An exposed β-strand edge poses a double chemical problem for a binder. Its backbone needs hydrogen-bond partners in the proper register, while the charged and nonpolar side chains around it each need suitable neighbours. The glycine cleavage system H protein from Flavobacteriales presents such a site, with a short helical stretch nearby, and a 66-residue minibinder is varied against it here. All structures and binding outcomes that follow are computed, and none comes from measurement.

Target sequence: MLIPKNHYYTENHLWLRKIGLYDFCVGITDFAQKEIGEIHLVEYMRQESIIGKENHFGAIHGINKTFSLVAPCEFQIVEMNENVAVKPSHINTDPYNSWFFILSTHISTNEFLTCEEYLQITK

Starting binder: RPPPKLRLLAIRFTVEPGRPPAVTLVAADGTELTATTPAEARALLELFSDEDLAYIRRFFDAAFGR

Co-folded model of the target and the binder:
Amino acid sequence: MLIPKNHYYTENHLWLRKIGLYDFCVGITDFAQKEIGEIHLVEYMRQESIIGKENHFGAIHGINKTFSLVAPCEFQIVEMNENVAVKPSHINTDPYNSWFFILSTHISTNEFLTCEEYLQITK
Amino acid sequence: RPPPKLRLLAIRFTVEPGRPPAVTLVAADGTELTATTPAEARALLELFSDEDLAYIRRFFDAAFGR
Repeated sequence: MLIPKNHYYTENHLWLRKIGLYDFCVGITDFAQKEIGEIHLVEYMRQESIIGKENHFGAIHGINKTFSLVAPCEFQIVEMNENVAVKPSHINTDPYNSWFFILSTHISTNEFLTCEEYLQITK
Repeated sequence: RPPPKLRLLAIRFTVEPGRPPAVTLVAADGTELTATTPAEARALLELFSDEDLAYIRRFFDAAFGR
């Protein structure tokens, strides 16, 4: 339902908010958390230096479905948000302030979806 | 001689209403070990290789510490 204009998006329902030259906060969209339902399990794959595009690096389980975290591009994880992992209900109540991690990538933001483009895929 | 230390493959958090999270360490050899208390967490740290400890401690501190 809510799709902030100041974020970028992926077809796999991630949001990205630019916080530096190469750095983005990343989480799942309001659409995705509604599809997943109440989240009760979060899994993180072991941290790596660089994660390749389309590689799985974690999972989220809710009452309705499981959501795989899939890399939208080649990136490096700069920081993980342990507090969201241990209390994932914040993702359900406030998805755009509940970032999972900060990624670093040199990939152009033109590779990501705009708010308007993402709205079209949620229909 | 002591057995080789485990290598971390993944960390899993399981949340139930009214309880602190359960933290499961998934080792590369397929072993899964779960901590639900700080004492259990300290015991599990002794089983993992030194290069994984800082990473594991961050999650244990979030789940069981302040």

In the starting complex, the binder's first strand pairs with the target through backbone hydrogen bonds, which join binder Leu9, Ile11, Phe13 and Val15 to target Arg46, Tyr44, Val42 and His40, respectively. The binder's second helix lies against target Arg46, Met80 and Glu82. At each step, a script mutates the incumbent, meaning the best design so far.

## Step 1: A10M+R12P

Both mutations fall on the binder's pairing strand, where Ala10 rests against target Glu43, and Arg12 contacts target Leu41 and forms a salt bridge with Glu43. Relative to the incumbent, A10M+R12P is predicted to be strongly detrimental to binding. No reliable bound arrangement emerges. Proline probably distorts the strand as well as removing the charge, although its effect cannot be separated from that of the methionine.

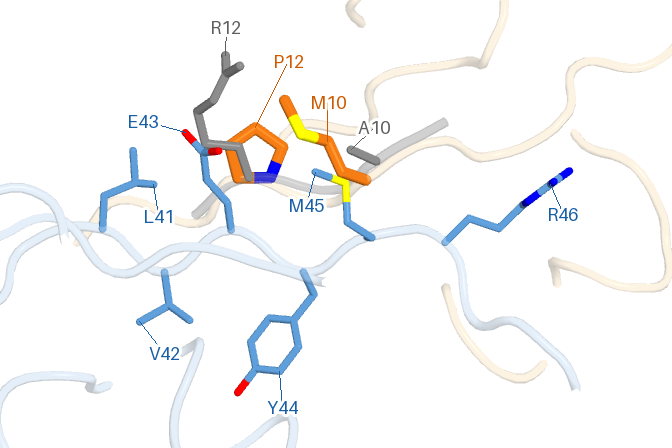
A10M+R12P beside target Leu41 through Arg46, with old side chains in gray, new ones in orange and target residues in blue. Throughout, dashed lines are the polar contacts of just the one model drawn; the text goes by what most predictions agree on, which may be fewer bonds.

## Step 2: A10Q+P21S

Binder Ala10, next to target Glu43, now changes together with Pro21, a loop residue that contacts target Val86. If tested, the pair is expected to come out far behind the incumbent. The binder cannot be placed with confidence, so there are no new contacts to interpret. Glutamine might crowd the strand, or serine might loosen the loop.

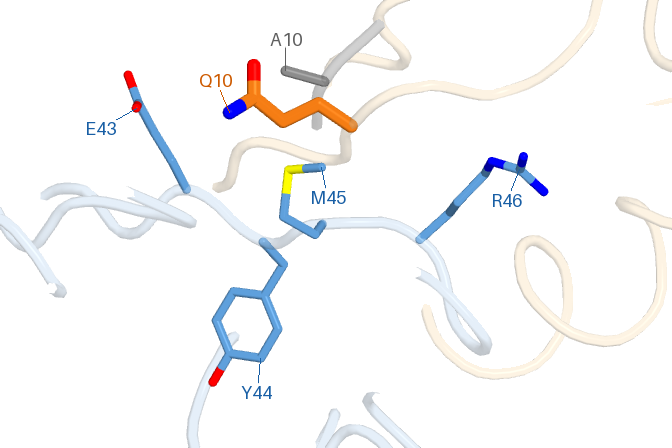
A10Q with target Glu43, Tyr44, Met45 and Arg46.

## Step 3: A62I

Ala62, on the binder's second helix, sits against target Glu82. With A62I, predicted binding drops. The isoleucine touches both Glu82 and Val86 of the target, but binder Arg58 loses its salt bridge to target Glu79. The bulkier side chain may shift the helix enough to trade a charge pair for a less useful nonpolar contact.

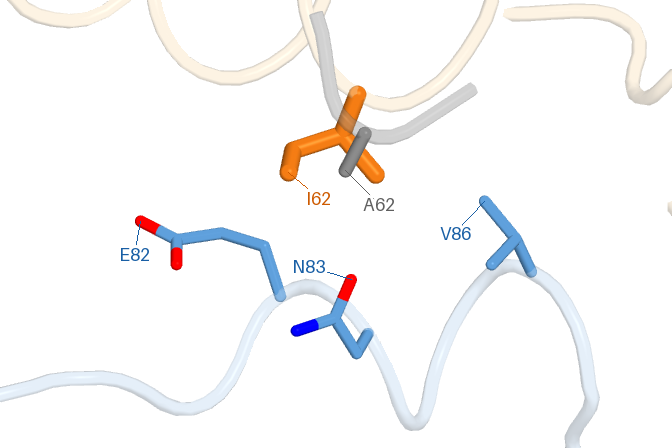
A62I near target Glu82, Asn83 and Val86.

## Step 4: R12F

This mutation changes only binder Arg12, which lies along target Leu41 and pairs with Glu43. Carrying R12F, the binder is predicted to attach much less firmly. Phenylalanine touches the same residues but cannot form the salt bridge, and the backbone bonds from binder Phe13 and Val15 to target Val42 and His40 disappear. The charge pair thus appears to help hold the adjoining strand in place.

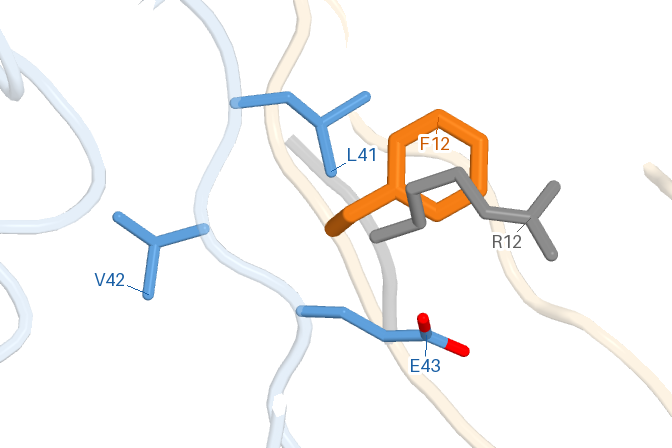
R12F with target Leu41, Val42 and Glu43.

## Step 5: D52R

Asp52, on the binder's second helix, forms a salt bridge with target Arg46. In the D52R mutant, modelled binding is greatly diminished. No dependable complex is obtained, most likely because reversing the charge turns an attraction into a repulsion between arginines.

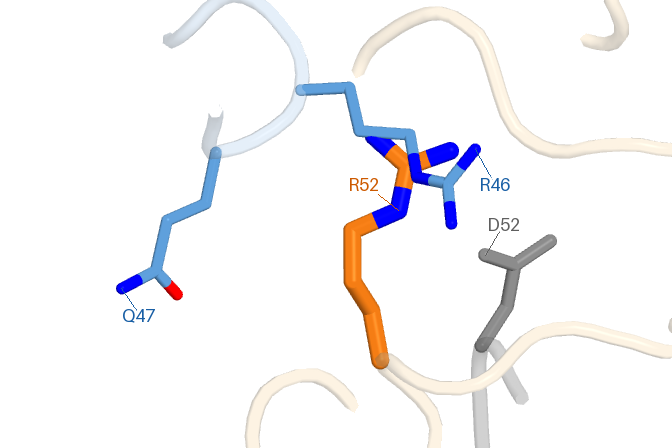
D52R laid onto the earlier design's pose, beside target Arg46 and Gln47.

## Step 6: V15T

Binder Val15 bonds through its backbone to target His40 and leans on Pro88. V15T is likely to be neutral for binding, according to the prediction. Threonine preserves these interactions, although binder Tyr55 loses contact with target Met80. Its branched shape resembles that of valine, which may explain the tolerance. A tie leaves the incumbent in place.

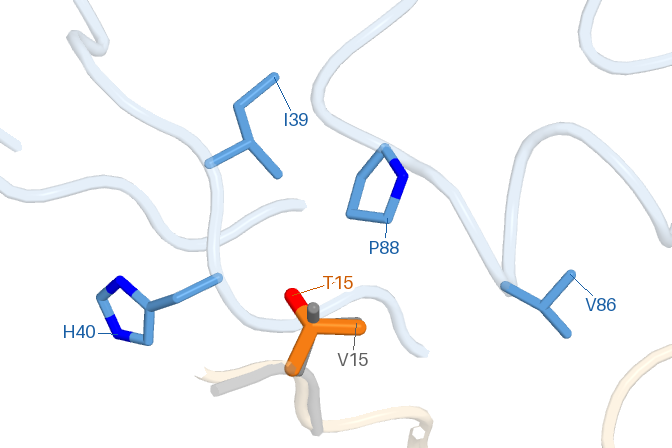
V15T among target Ile39, His40, Val86 and Pro88.

## Step 7: R7K

Arg7 occupies a binder loop and has no persistent contact with the target. R7K is expected to finish level with the incumbent. Lysine likewise finds no lasting partner, and an exchange that conserves charge outside the interface presumably alters little.

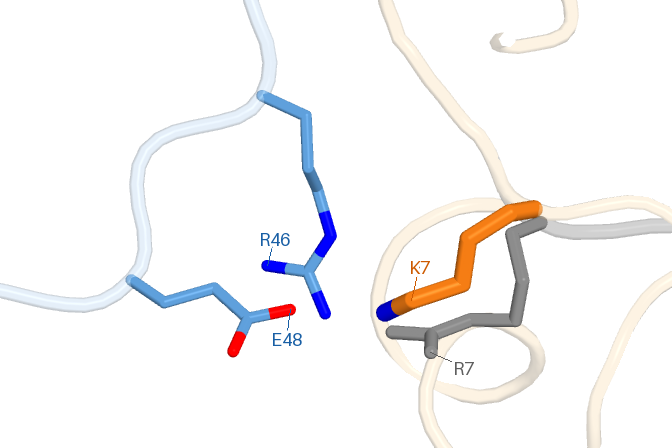
R7K with target Arg46 and Glu48.

## Step 8: Y55F

Tyr55, on the binder's second helix, rests on target Met80, and the mutation removes only its hydroxyl. With Y55F, computed binding rises. Phe55 contacts target Arg46 as well as Met80, and binder Val15 gains packing against target His40. A wholly nonpolar ring plausibly fits better between methionine and the aliphatic part of arginine. This variant becomes the incumbent.

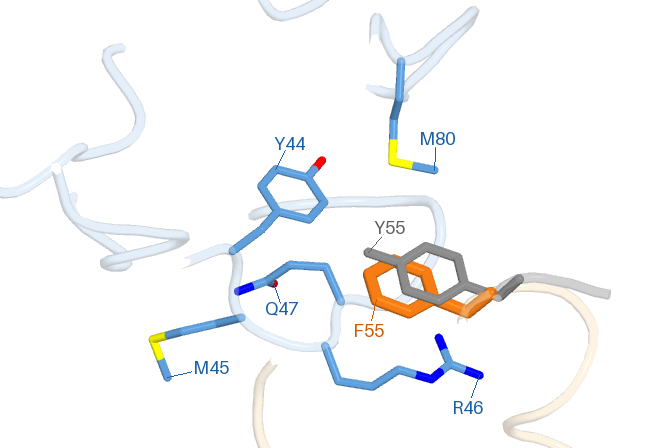
Y55F with target Tyr44 through Gln47 and Met80.

## Step 9: E51F+A63V

On the same binder helix, Glu51 has a backbone hydrogen bond with target Arg46, and Ala63 only grazes target Val86. Carrying E51F+A63V, the binder is expected to hold the target far less firmly. The modelled placement is too uncertain to yield contacts. Losing an acid near Arg46 could be responsible, as could putting a β-branched residue in a helix.

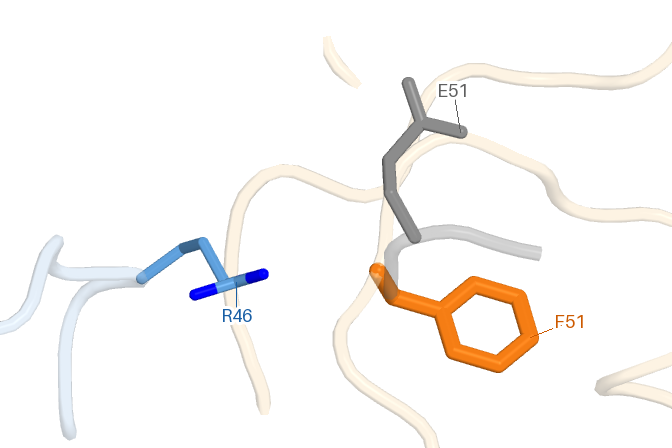
E51F superimposed on the earlier design's pose, next to target Arg46.

## Step 10: F13L

Binder Phe13 pairs with the backbone of target Val42 and sets its ring against Ala85 and Val86. In the F13L mutant, predicted binding is preserved. Leucine retains these interactions, while binder Val15 loses its packing against target His40. An aromatic ring seems unnecessary here, but the mutation brings no gain and is not kept.

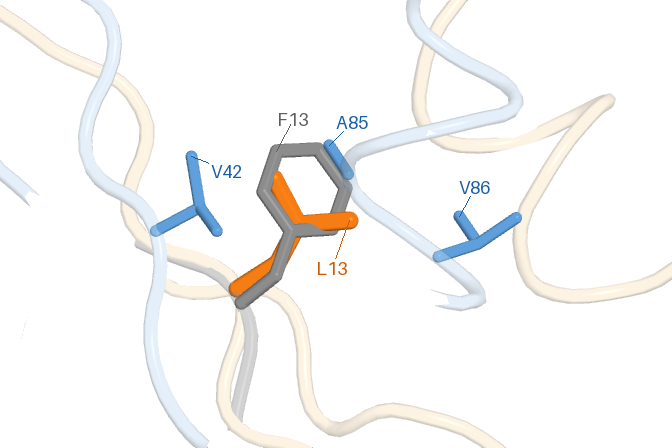
F13L facing target Val42, Ala85 and Val86.

## Step 11: R12L+R66Q

Binder Arg12 contacts target Leu41 and forms the salt bridge to Glu43, whereas the terminal Arg66 has no stable partner on the target. R12L+R66Q is predicted to be detrimental relative to the incumbent. Leu12 touches Leu41 and Glu43 without pairing charges. Binder Phe13 gains contact with target Tyr44, but packing is lost between binder Ala10 and target Glu43 and between binder Val15 and target His40. Given R12F, the missing salt bridge is the likelier cause, though R66Q may contribute.

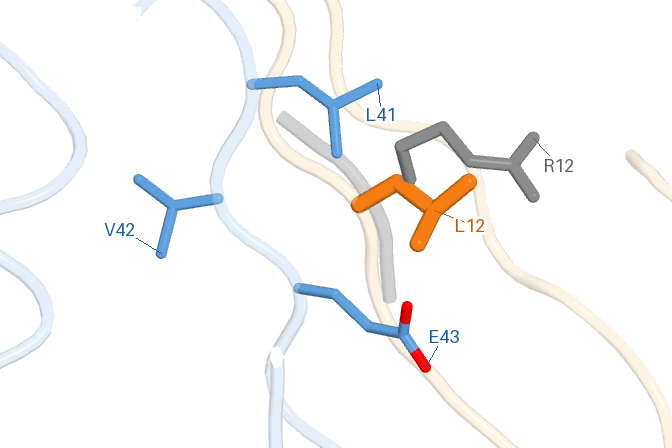
R12L beside target Leu41, Val42 and Glu43.

## Step 12: L9Q

Leu9, early in the binder's pairing strand, hydrogen-bonds to the backbone of target Arg46. If tested, L9Q is expected to match the incumbent. Glutamine keeps that bond, although binder Val15 and Ala62 no longer pack against target His40 and Val86, respectively. The position appears to contribute mainly through its main chain, and leucine stays.

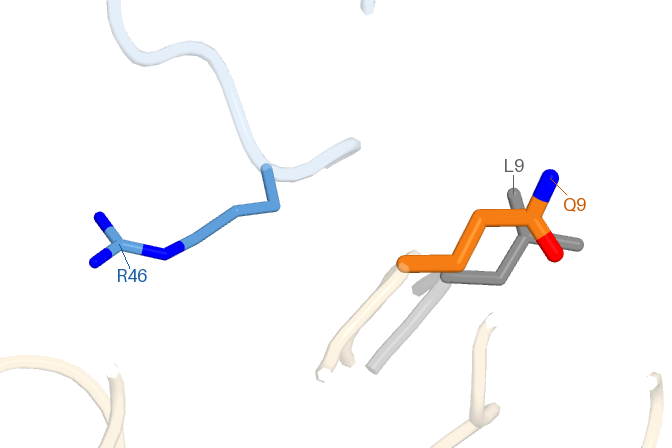
L9Q next to target Arg46.

## Step 13: F13L+V15W

Binder Phe13 lies against target Ala85 and Val86, and binder Val15 against target His40 and Pro88. With F13L+V15W, modelled binding holds steady. Both positions keep their backbone bonds, and Leu13 still meets Ala85 and Val86, while Trp15 packs against Pro88 but not His40. The large indole finds no additional partner, which suggests that its extra surface goes unused. The incumbent is unchanged.

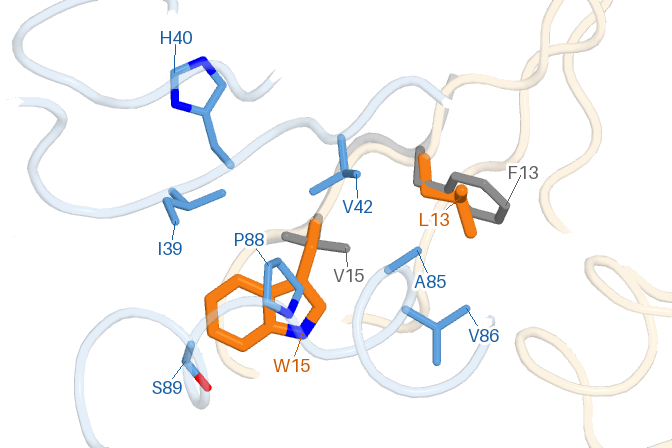
F13L+V15W with target residues including His40, Val42, Ala85, Val86 and Pro88.

## Step 14: F13V

Binder Phe13, bonded to target Val42 and resting on Ala85 and Val86, is now shortened to valine. Carrying F13V, the binder is predicted to attach more firmly. Val13 maintains the same interactions, and the side chain of binder Val15 exchanges target His40 for Val86. Since leucine is neutral here, the benefit may come from valine's smaller size or its preference for strands. F13V joins Y55F in the incumbent.

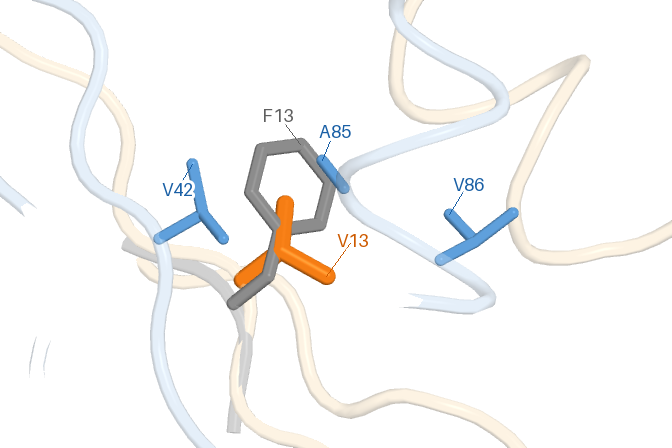
F13V with target Val42, Ala85 and Val86.

## Step 15: I11V+P21I

Binder Ile11 pairs with the backbone of target Tyr44, and Pro21 contacts target Val86 from its loop. In the I11V+P21I mutant, computed binding is enhanced. Val11 keeps the backbone bond, and Ile21 only brushes Val86. On the binder's helix, Arg58 gains contact with target Met80, while Ala62 leaves target Glu82. These changes do not clearly explain the gain, and neither mutation can be credited alone. Both pass into the incumbent.

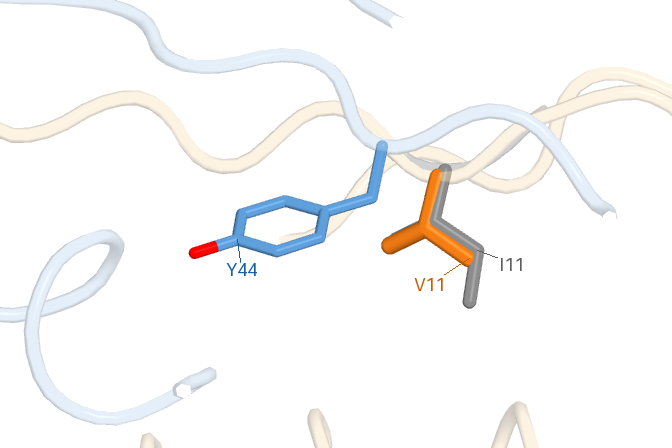
I11V opposite target Tyr44.

## Step 16: R7M

Binder Arg7, still without a regular partner on the target, is replaced by an uncharged residue. R7M is predicted to be neutral for binding. Methionine also makes no sustained contact, which, together with R7K, suggests that the charge here matters little. The incumbent retains arginine.

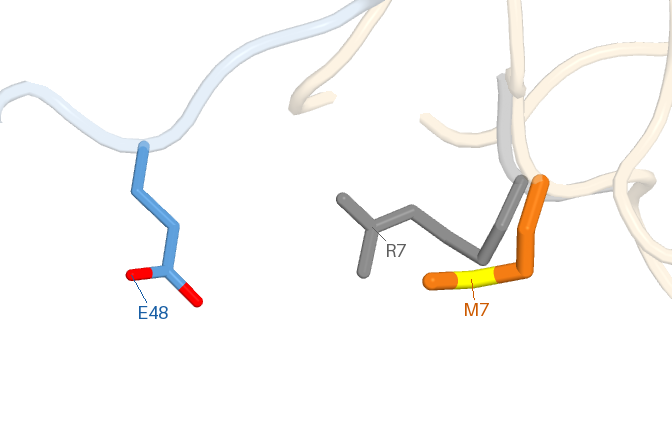
R7M with target Glu48.

## The resulting design and the target's preferences

The best design is the incumbent from step 15. It carries I11V+F13V+P21I+Y55F, has a confidently modelled interface, and is predicted to bind far better than the starting binder.

Final binder: RPPPKLRLLAVRVTVEPGRPIAVTLVAADGTELTATTPAEARALLELFSDEDLAFIRRFFDAAFGR

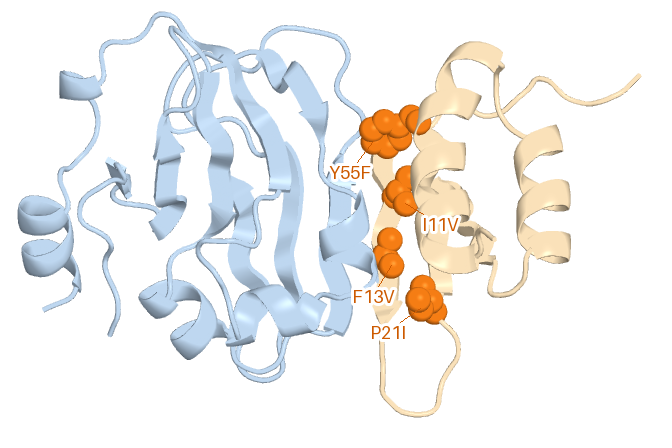
The whole final complex, with the target in pale blue, the binder in pale orange and the side chains that differ from the start as orange spheres.

The predictions favor a binder whose strand pairs, through positions 9, 11, 13 and 15, with the target backbone from His40 to Arg46. Compact, β-branched side chains suit much of this strand. At position 13, facing target Ala85 and Val86, valine is preferred to phenylalanine or leucine. Position 15 accepts valine, threonine or, alongside F13L, tryptophan, while positions 7 and 9 tolerate the substitutions tried. Binder Val11 and Ile21 are supported only as a pair.

Around the strand, the predictions favor complementary charges, with binder Arg12 opposite target Glu43, binder Asp52 opposite target Arg46, and binder Arg58 opposite target Glu79 and Glu82. Over target Met80, position 55 does better with phenylalanine than with tyrosine. Binder Phe59 covers the same patch, although its role, like that of Arg58, is inferred from contacts alone. The changes to avoid are a nonpolar residue at position 12, a positive charge at 52 and the bulk of isoleucine at 62. The combinations that enlarge Ala10 or alter Glu51 and Ala63 are also strongly disfavored, though the responsible mutation in each remains unresolved.